The target was a DUF5071 domain-containing protein, with the sequence: MADAMWMKLRKVPWAKFKMAPASKKQVPRILEALASRKGPRAMKAGHDMWVALCSGQVWPAAEPAFPFLVDILGIAQPEVQGEVLDLFLKFATVPNDETAEDWHKRLRMQLHNEHRFINKLSHSQDAIVADKAERLLEMI

The starting nanobody, numbered sequentially along its chain, was: DVQLVESGGGLVQPGGSLRLSCAASESISKKTAMAWYRQGPGEQRELVAVIFSKGDAIYADSVKGRFTISRDNAKNMVYLLMSNLRPEDTAVYYCNRYGRRPWGQGTQVTVSS

Predicted structure:
Amino acid sequence: MADAMWMKLRKVPWAKFKMAPASKKQVPRILEALASRKGPRAMKAGHDMWVALCSGQVWPAAEPAFPFLVDILGIAQPEVQGEVLDLFLKFATVPNDETAEDWHKRLRMQLHNEHRFINKLSHSQDAIVADKAERLLEMI
Amino acid sequence: DVQLVESGGGLVQPGGSLRLSCAASESISKKTAMAWYRQGPGEQRELVAVIFSKGDAIYADSVKGRFTISRDNAKNMVYLLMSNLRPEDTAVYYCNRYGRRPWGQGTQVTVSS
């Protein structure tokens, strides 16, 4: 996970994707903390990622970040899974009608493509994860 | 085809309240998120609130604390209670299943002194 993910992170042209001006950290650094950390540090990275991608609006950097967030969702502890699902719930609010920009459509397609995985999480033993996954299924 | 009809709009003074209603022609209870959108003069349509089948809600930042979305699955109704209305809330308000088309006629809300 970590080695393959790190190699993929370096190939993304992160500077071409806007993130929230309020964020003091770059998205790949937050992803590393979220992926390579457990407990309080990973939870702080979840909050940092909300600031970077969801503050004020959903930001274009959400699109290249999404596959890494899916990978993290698959291996994280339930508390971190909840943080990632909160991001996905916000991502799902991007326009899905005639006002949608192309990157909105791609992000919604990424969310749609994870329907089976999110459905599995809706049966999680962790009630908070299951509830957030159930809500997300209604949006994708 | 679910038909959705919005109602309850009108002219109201700043600081006032209105309750919008959305009537569905068939059941909306089965795992279906419902949403209110609005389109102000010269603006693009924007999401206002989403309500999930179990009653949880998400709100646009501009309306948090002032608007409340609710649903009555037995009556196939969705509501938007708007409080402390501001002139910038002036818009046509639309109800739909989240992510679905077509749009209904909407209901006009005008906030003016």
């Amino acid at each position: 996970m970590a080695d393959a993910m790190w190699m993929k992170l370096r190939k993304v042209p992160w500077a071409k994707f806007k993130m929230a001006p309020a964020s003091k950290k770059q998205v790949p650094r937050i992803l590393e903390a979220l992926a390579s950390r457990k407990g309080p540090r990973a939870m702080k990275a979840g909050h940092d990622m909300w600031v970077a991608l969801c503050s004020g609006q959903v930001w274009p950097a959400a699109e290249p970040a999404f596959p890494f967030l899916v990978d993290i969702l698959g291996i994280a502890q339930p508390e971190v899974q909840g943080e990632v699902l909160d991001l996905f719930l916000k991502f799902a609010t991007v326009p899905n009608d005639e006002t949608a920009e192309d990157w909105h459509k791609r992000l919604r397609m990424q969310l749609h493509n994870e329907h089976r995985f999110i459905n599995k999480l809706s049966h999680s033993q962790d009630a908070i994860v299951a509830d957030k996954a159930e809500r997300l299924l209604e949006m994708i | 085809d679910v038909q959705l009809v919005e109602s309850g709009g009108g002219l109201v003074q700043p600081g006032g309240s209105l309750r919008l209603s959305c009537a569905a022609s068939e059941s909306i209870s089965k795992k279906t998120a419902m949403a209110w959108y609005r389109q102000g003069p010269g603006e693009q349509r924007e999401l206002v609130a989403v309500i999930f089948s179990k009653g949880d809600a998400i709100y646009a930042d501009s309306v948090k604390g002032r608007f409340t979305i609710s649903r009555d699955n037995a009556k196939n109704m969705v509501y938007l209670l708007m409080s402390n209305l501001r002139p910038e809330d002036t818009a046509v308000y639309y109800c739909n299943r989240y992510g679905r088309r077509p749009w209904g006629q909407g209901t006009q809300v005008t906030v003016s002194s």

All structures and changes in binding described here were predicted, and none was measured.

The first round tested K31Y in CDR1, where the binder's Lys31 only grazed the target's Glu138. The substitution was predicted to weaken binding greatly, and the starting design remained the template. No reliable pose emerged for the variant. Losing a positive charge near an acidic residue may have mattered, as may the added bulk, but so faint a contact explained little.

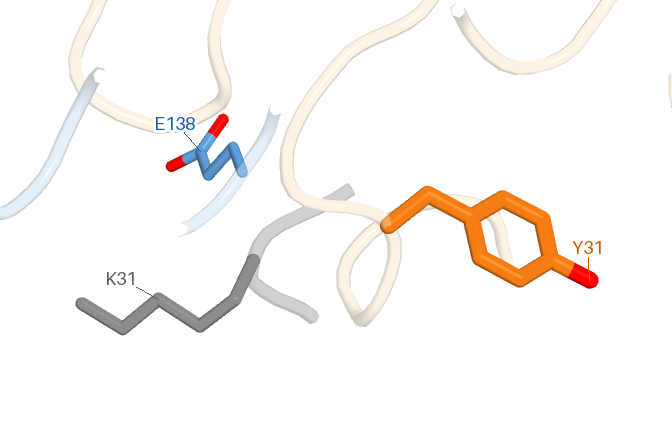
K31Y laid onto the template's pose near the target's Glu138, with the old side chain gray, the new one orange and the target blue. Here and below, any dashes link polar atoms that lie close in one sampled model; the text goes by what most predictions agree on, which may be fewer bonds.

R101Q replaced a CDR3 arginine that formed a salt bridge with the target's Glu98. The change seemed not to matter for predicted binding and was not carried forward. Glutamine made only marginal contact with the target's Asp97 and Glu98, suggesting that this bridge to a loop contributed little, as is common for exposed ion pairs.

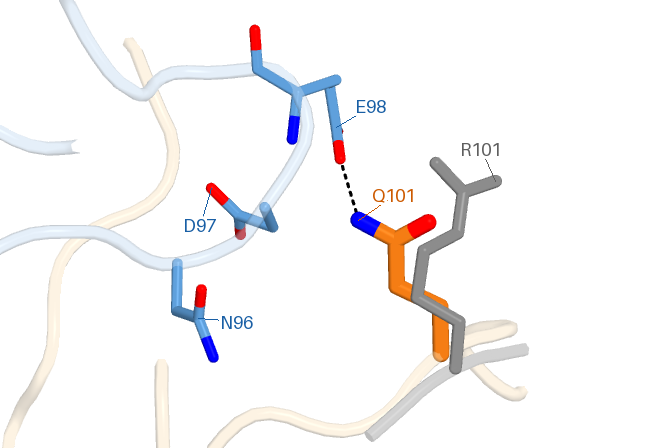
R101Q beside the target's Asn96, Asp97 and Glu98.

In CDR2, S53D altered a serine that hydrogen-bonded to the target's Glu138 twice, once through its backbone. The expectation from modelling was much weaker binding, and the template was kept. The variant could not be placed with confidence. A carboxylate here would probably have been repelled by Glu138 and the nearby Glu134 on the same target helix.

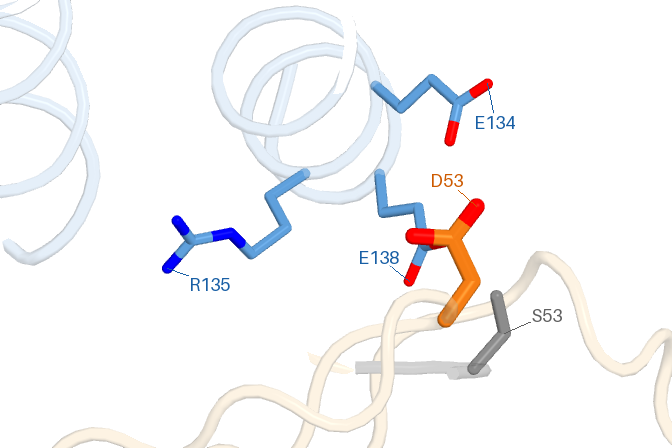
S53D on the template's pose, with the target's Glu134, Arg135 and Glu138.

S53Y exchanged the same serine, with its two bonds to the target's Glu138, for an aromatic residue. Predicted binding improved, and this variant became the template. Tyr53 kept only the backbone bond, while the binder's Ala33 gained a backbone-to-backbone hydrogen bond with Glu138. The ring may have helped the binder's loops settle against the target helix, although it made no evident contact itself.

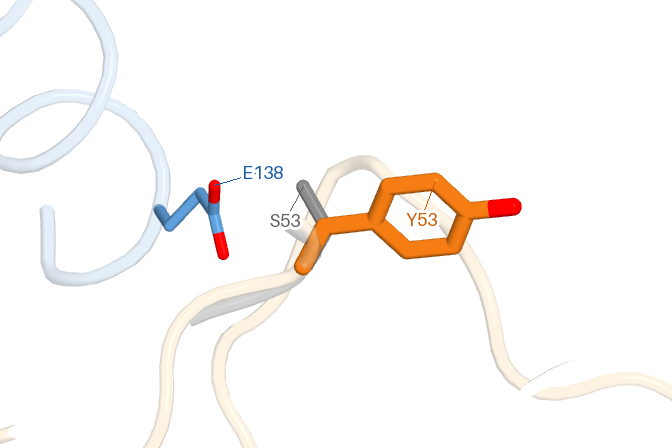
S53Y beside the target's Glu138.

Y98V shortened a CDR3 tyrosine that lay against the target's Met139 and hydrogen-bonded to its Arg108 and the backbone of its Ala92. The substitution impaired computed binding and was set aside. Valine retained only the Met139 contact. A few new contacts formed elsewhere, but the binder's Val50 and Ile58 came away from the target's Met139 and Thr93, respectively. A small branched side chain probably filled this site less well than a ring.

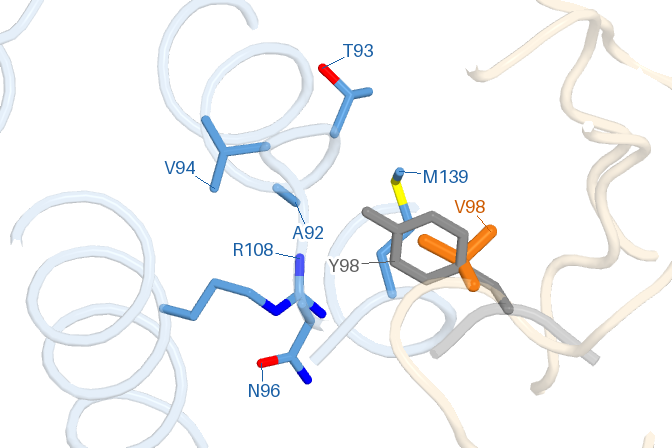
Y98V among the target's Ala92, Thr93, Asn96, Arg108 and Met139.

The next round introduced G99N at the adjacent CDR3 position, where glycine just reached the target's Asn96. The binder bearing it was predicted to underperform the template, which was retained. Asparagine rested against Asn96, and the binder's Ile58 gained contact with the target's Met139. These gains did not account for the decline, which may instead have reflected a need for glycine's backbone freedom.

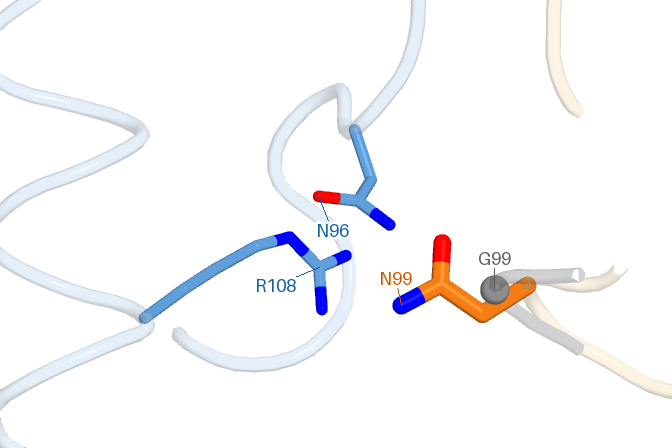
G99N beside the target's Asn96 and Arg108.

Y53K put a positive charge in place of the binder tyrosine whose backbone bonded to the target's Glu138. It was predicted to weaken binding, so Tyr53 stayed. Lysine kept that bond and lay along Glu138 without forming a salt bridge. The binder's Ala33 lost its packing on Glu138 and traded its backbone-to-backbone bond for another hydrogen bond to that residue. Complementary charge was apparently no replacement for the ring.

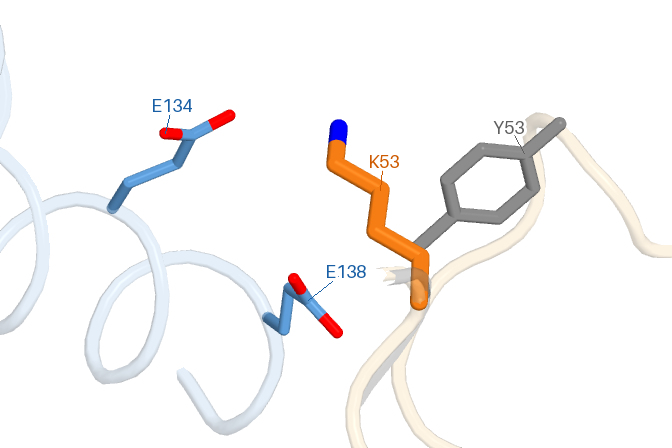
Y53K beside the target's Glu134 and Glu138.

G99S added a small polar side chain to the binder glycine that skimmed the target's Asn96. In the model it seemed to hurt binding, and it was dropped. Serine scarcely reached the target's Asn96 and Arg108, and the binder's Ala33 again exchanged its backbone-to-backbone bond with the target's Glu138 for a different one. Even a small addition to this loop may therefore have shifted the fit.

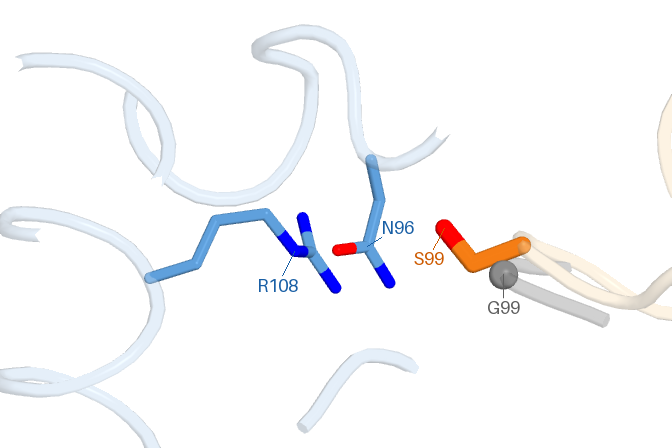
G99S beside the target's Asn96 and Arg108.

F52R replaced a CDR2 phenylalanine that sat against the target's Arg135, Glu138 and Met139. Binding was expected to be far weaker, and the template was unchanged. No dependable model of the complex was obtained. The ring had presumably covered methionine and the nonpolar stems of the two charged residues, a surface poorly suited to a flexible cation that would also have faced Arg135.

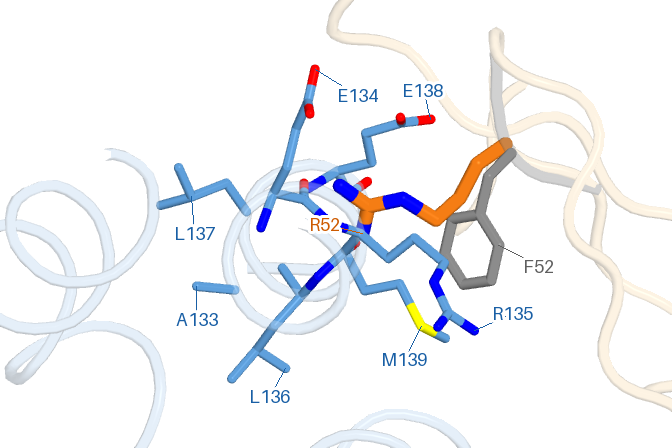
F52R on the template's pose, against the target's Arg135, Glu138, Met139 and their neighbours.

Y98F removed only the hydroxyl from the binder tyrosine that contacted the target's Ala92, Arg108 and Met139. Modelled binding improved, and the new template carried S53Y+Y98F. Phenylalanine made neither of the earlier hydrogen bonds and instead packed against Arg108 and Met139. Taken with the valine result, this suggested that the ring was the useful part, and that the hydroxyl's bonds did not repay the cost of removing it from water.

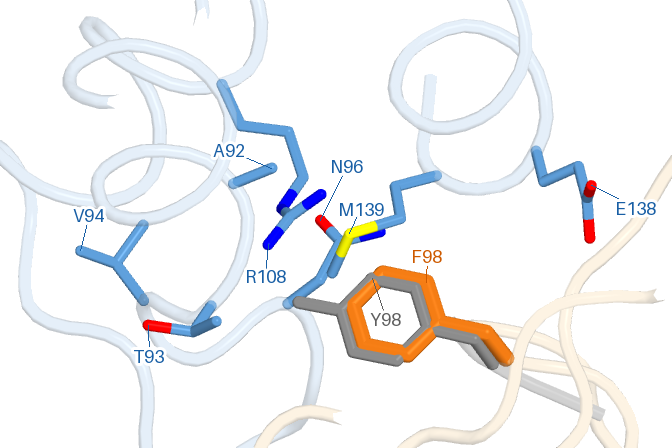
Y98F surrounded by the target's Ala92, Thr93, Asn96, Arg108 and Met139.

Y53S then restored the original serine in place of the tyrosine, which was still backbone-bonded to the target's Glu138. The reversion severely impaired predicted binding and was not kept. Serine regained its second bond to Glu138, and the binder's Phe98 reached the target's Ala92. However, the binder's Val50, Asp56 and Ile58 lost their packing on the target's Met139, Arg135 and Thr93, respectively. Tyr53 thus seemed to support the seating of CDR2 as a whole.

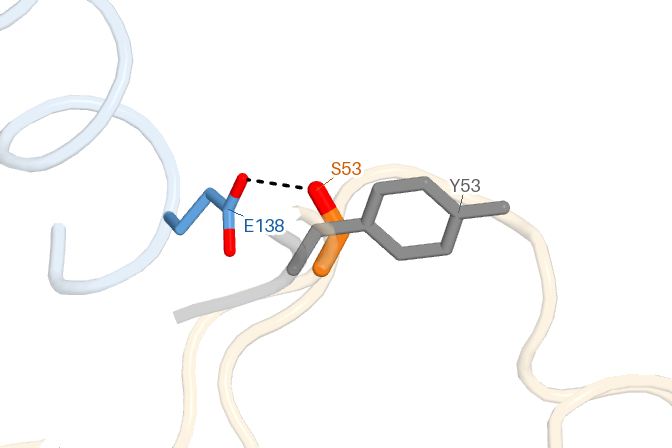
Y53S beside the target's Glu138.

A33N enlarged the CDR1 alanine that nestled against the target's Glu138 and shared a backbone-to-backbone hydrogen bond with it. This binder fell far below the template in predicted binding and was discarded. Its pose could not be established. With the two backbones so close, there was probably too little room for asparagine.

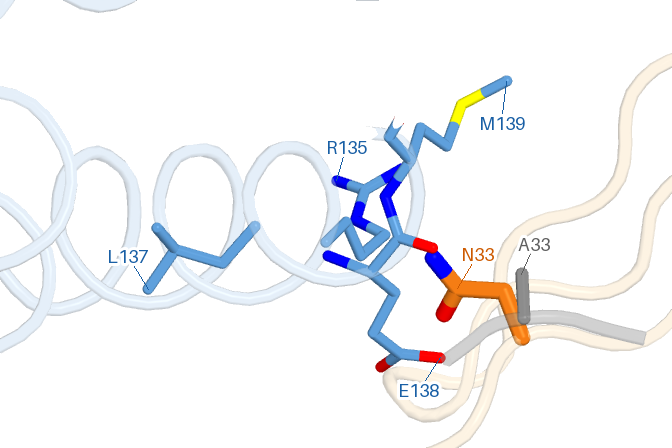
A33N on the template's pose, near the target's Arg135, Leu137, Glu138 and Met139.

S29F changed a CDR1 serine that had no persistent contact with the target. It was predicted to weaken binding, and the template stood. Phenylalanine likewise made no lasting contact, although the backbone of the binder's Phe98 gained a hydrogen bond to the target's Asn96. The contacts did not explain the loss; an effect on the shape of CDR1 was one possibility.

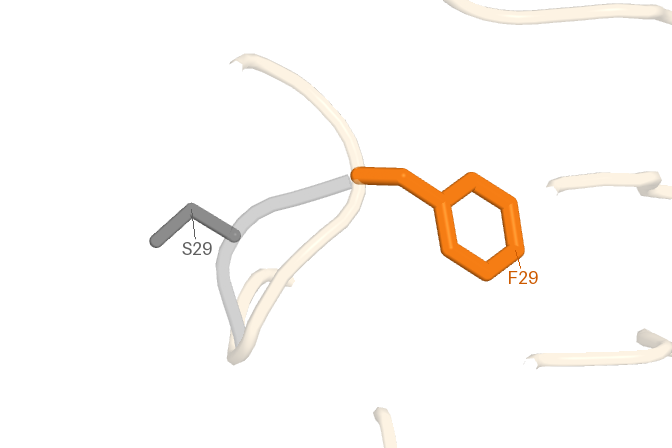
S29F with the template laid onto the variant's pose and no target residue near enough to draw.

I58V trimmed one carbon from a CDR2 isoleucine resting on the target's Thr93. The change appeared to hurt computed binding badly and was not adopted. Valine no longer held contact with the target, and the binder's Val50 also lost its packing on the target's Met139. Isoleucine's extra reach probably helped hold this nonpolar patch together.

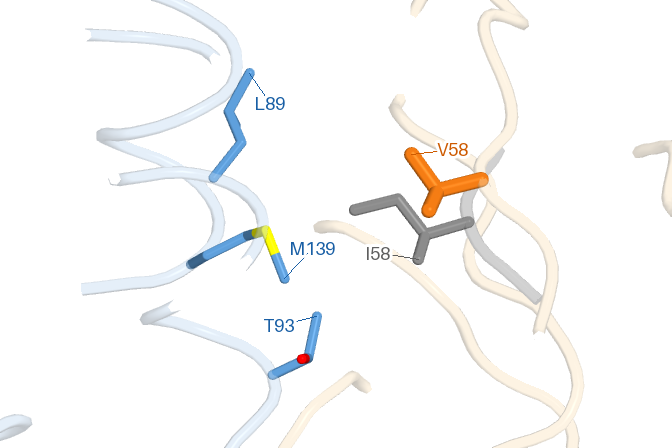
I58V near the target's Leu89, Thr93 and Met139.

A33H placed an imidazole ring where the binder's alanine packed on the target's Glu138 and bonded to its backbone. Much weaker binding was expected from the calculation, so alanine was retained. As with asparagine, no credible pose was found, which was consistent with crowding at this close approach.

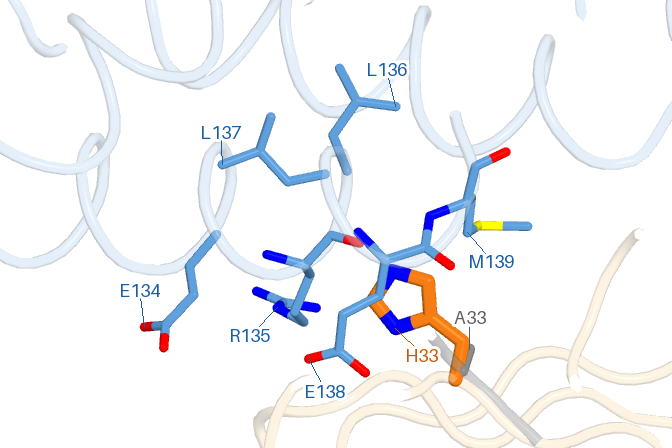
A33H on the template's pose, beside the target's stretch from Glu134 to Met139.

F98A removed the binder ring that lay against the target's Arg108 and Met139. Predicted binding worsened sharply, and Phe98 stayed in the template. Alanine only brushed the target's Asn96 and Arg108 and did not reach Met139. The likely cause was the space left unfilled, in keeping with the earlier loss on substituting valine.

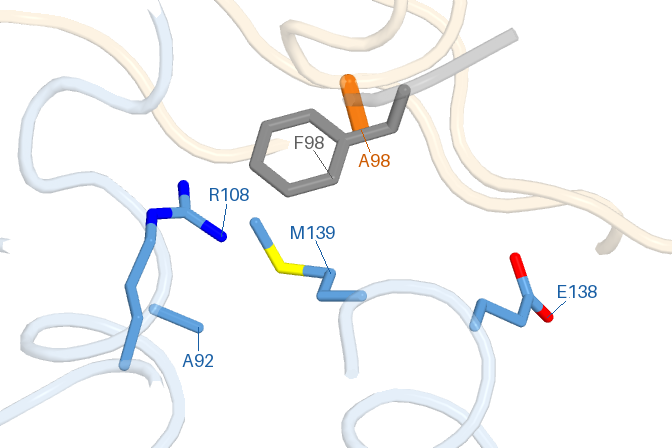
F98A among the target's Ala92, Arg108, Glu138 and Met139.

G99L introduced a large nonpolar side chain at the binder glycine lightly touching the target's Asn96. It impaired modelled binding and was not taken forward. Leucine packed on the target's Asn96 and Arg108, the binder's Lys31 gained a salt bridge to the target's Glu134, and the binder's Arg101 bonded to the Asn96 backbone. The binder's Val50, however, left the target's Met139. Since asparagine and serine had also fared poorly, the loop probably favored glycine itself.

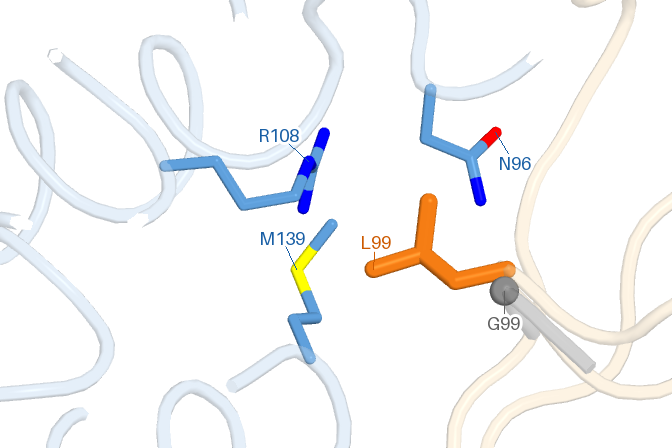
G99L beside the target's Asn96, Arg108 and Met139.

A33L offered a nonpolar enlargement of the binder alanine that packed on and bonded to the target's Glu138. The variant was predicted to underperform the template by a wide margin and was set aside. Leucine contacted the target's Glu138 and Met139, but the backbone bond disappeared. So did the links from the binder's Val50, Tyr53 and Lys54 to the target's Met139, Glu138 and Glu134, respectively. New contacts from the binder's Tyr59 and Asp61 to the target's Lys90 suggested that the extra bulk had pushed the nanobody into another orientation.

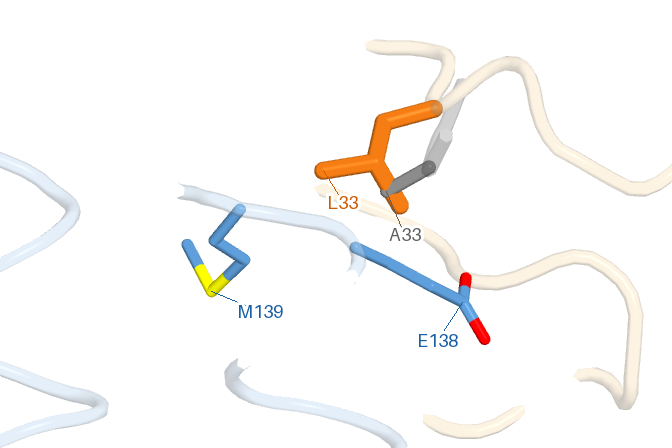
A33L beside the target's Glu138 and Met139.

The best design overall carried S53Y+Y98F and was predicted to bind far better than the starting nanobody, with moderate confidence in its modelled interface. Its sequence was: DVQLVESGGGLVQPGGSLRLSCAASESISKKTAMAWYRQGPGEQRELVAVIFYKGDAIYADSVKGRFTISRDNAKNMVYLLMSNLRPEDTAVYYCNRFGRRPWGQGTQVTVSS

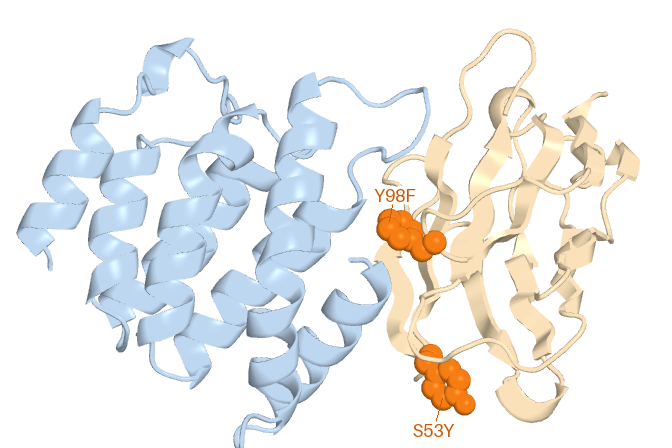
The final complex, with the target pale blue, the binder pale orange and the side chains that differ from the start as orange spheres.

The predictions favored a binder fitted closely around the target's Glu138 and Met139. This called for aromatic rings at binder positions 52 and 98, with phenylalanine preferred to tyrosine at 98, and for tyrosine at 53, apparently as indirect support. Alanine at binder position 33 allowed the two backbones to meet, isoleucine at 58 reached the target's Thr93, and glycine was preferred at 99. Around this core, the binder's Lys54, Asp56 and Arg45 paired with the target's Glu134, Arg135 and Glu98, respectively, although none was tested by substitution, and the salt bridge from the binder's Arg101 appeared dispensable.

The predictions argued against enlarging binder positions 33 or 99, shrinking 58 or 98, placing a charge at 52 or 53, and introducing aromatic residues at 29 or 31. Added hydrogen bonds and contacts were an unreliable guide, and preserving the snug packing against the target's helices appeared to matter more.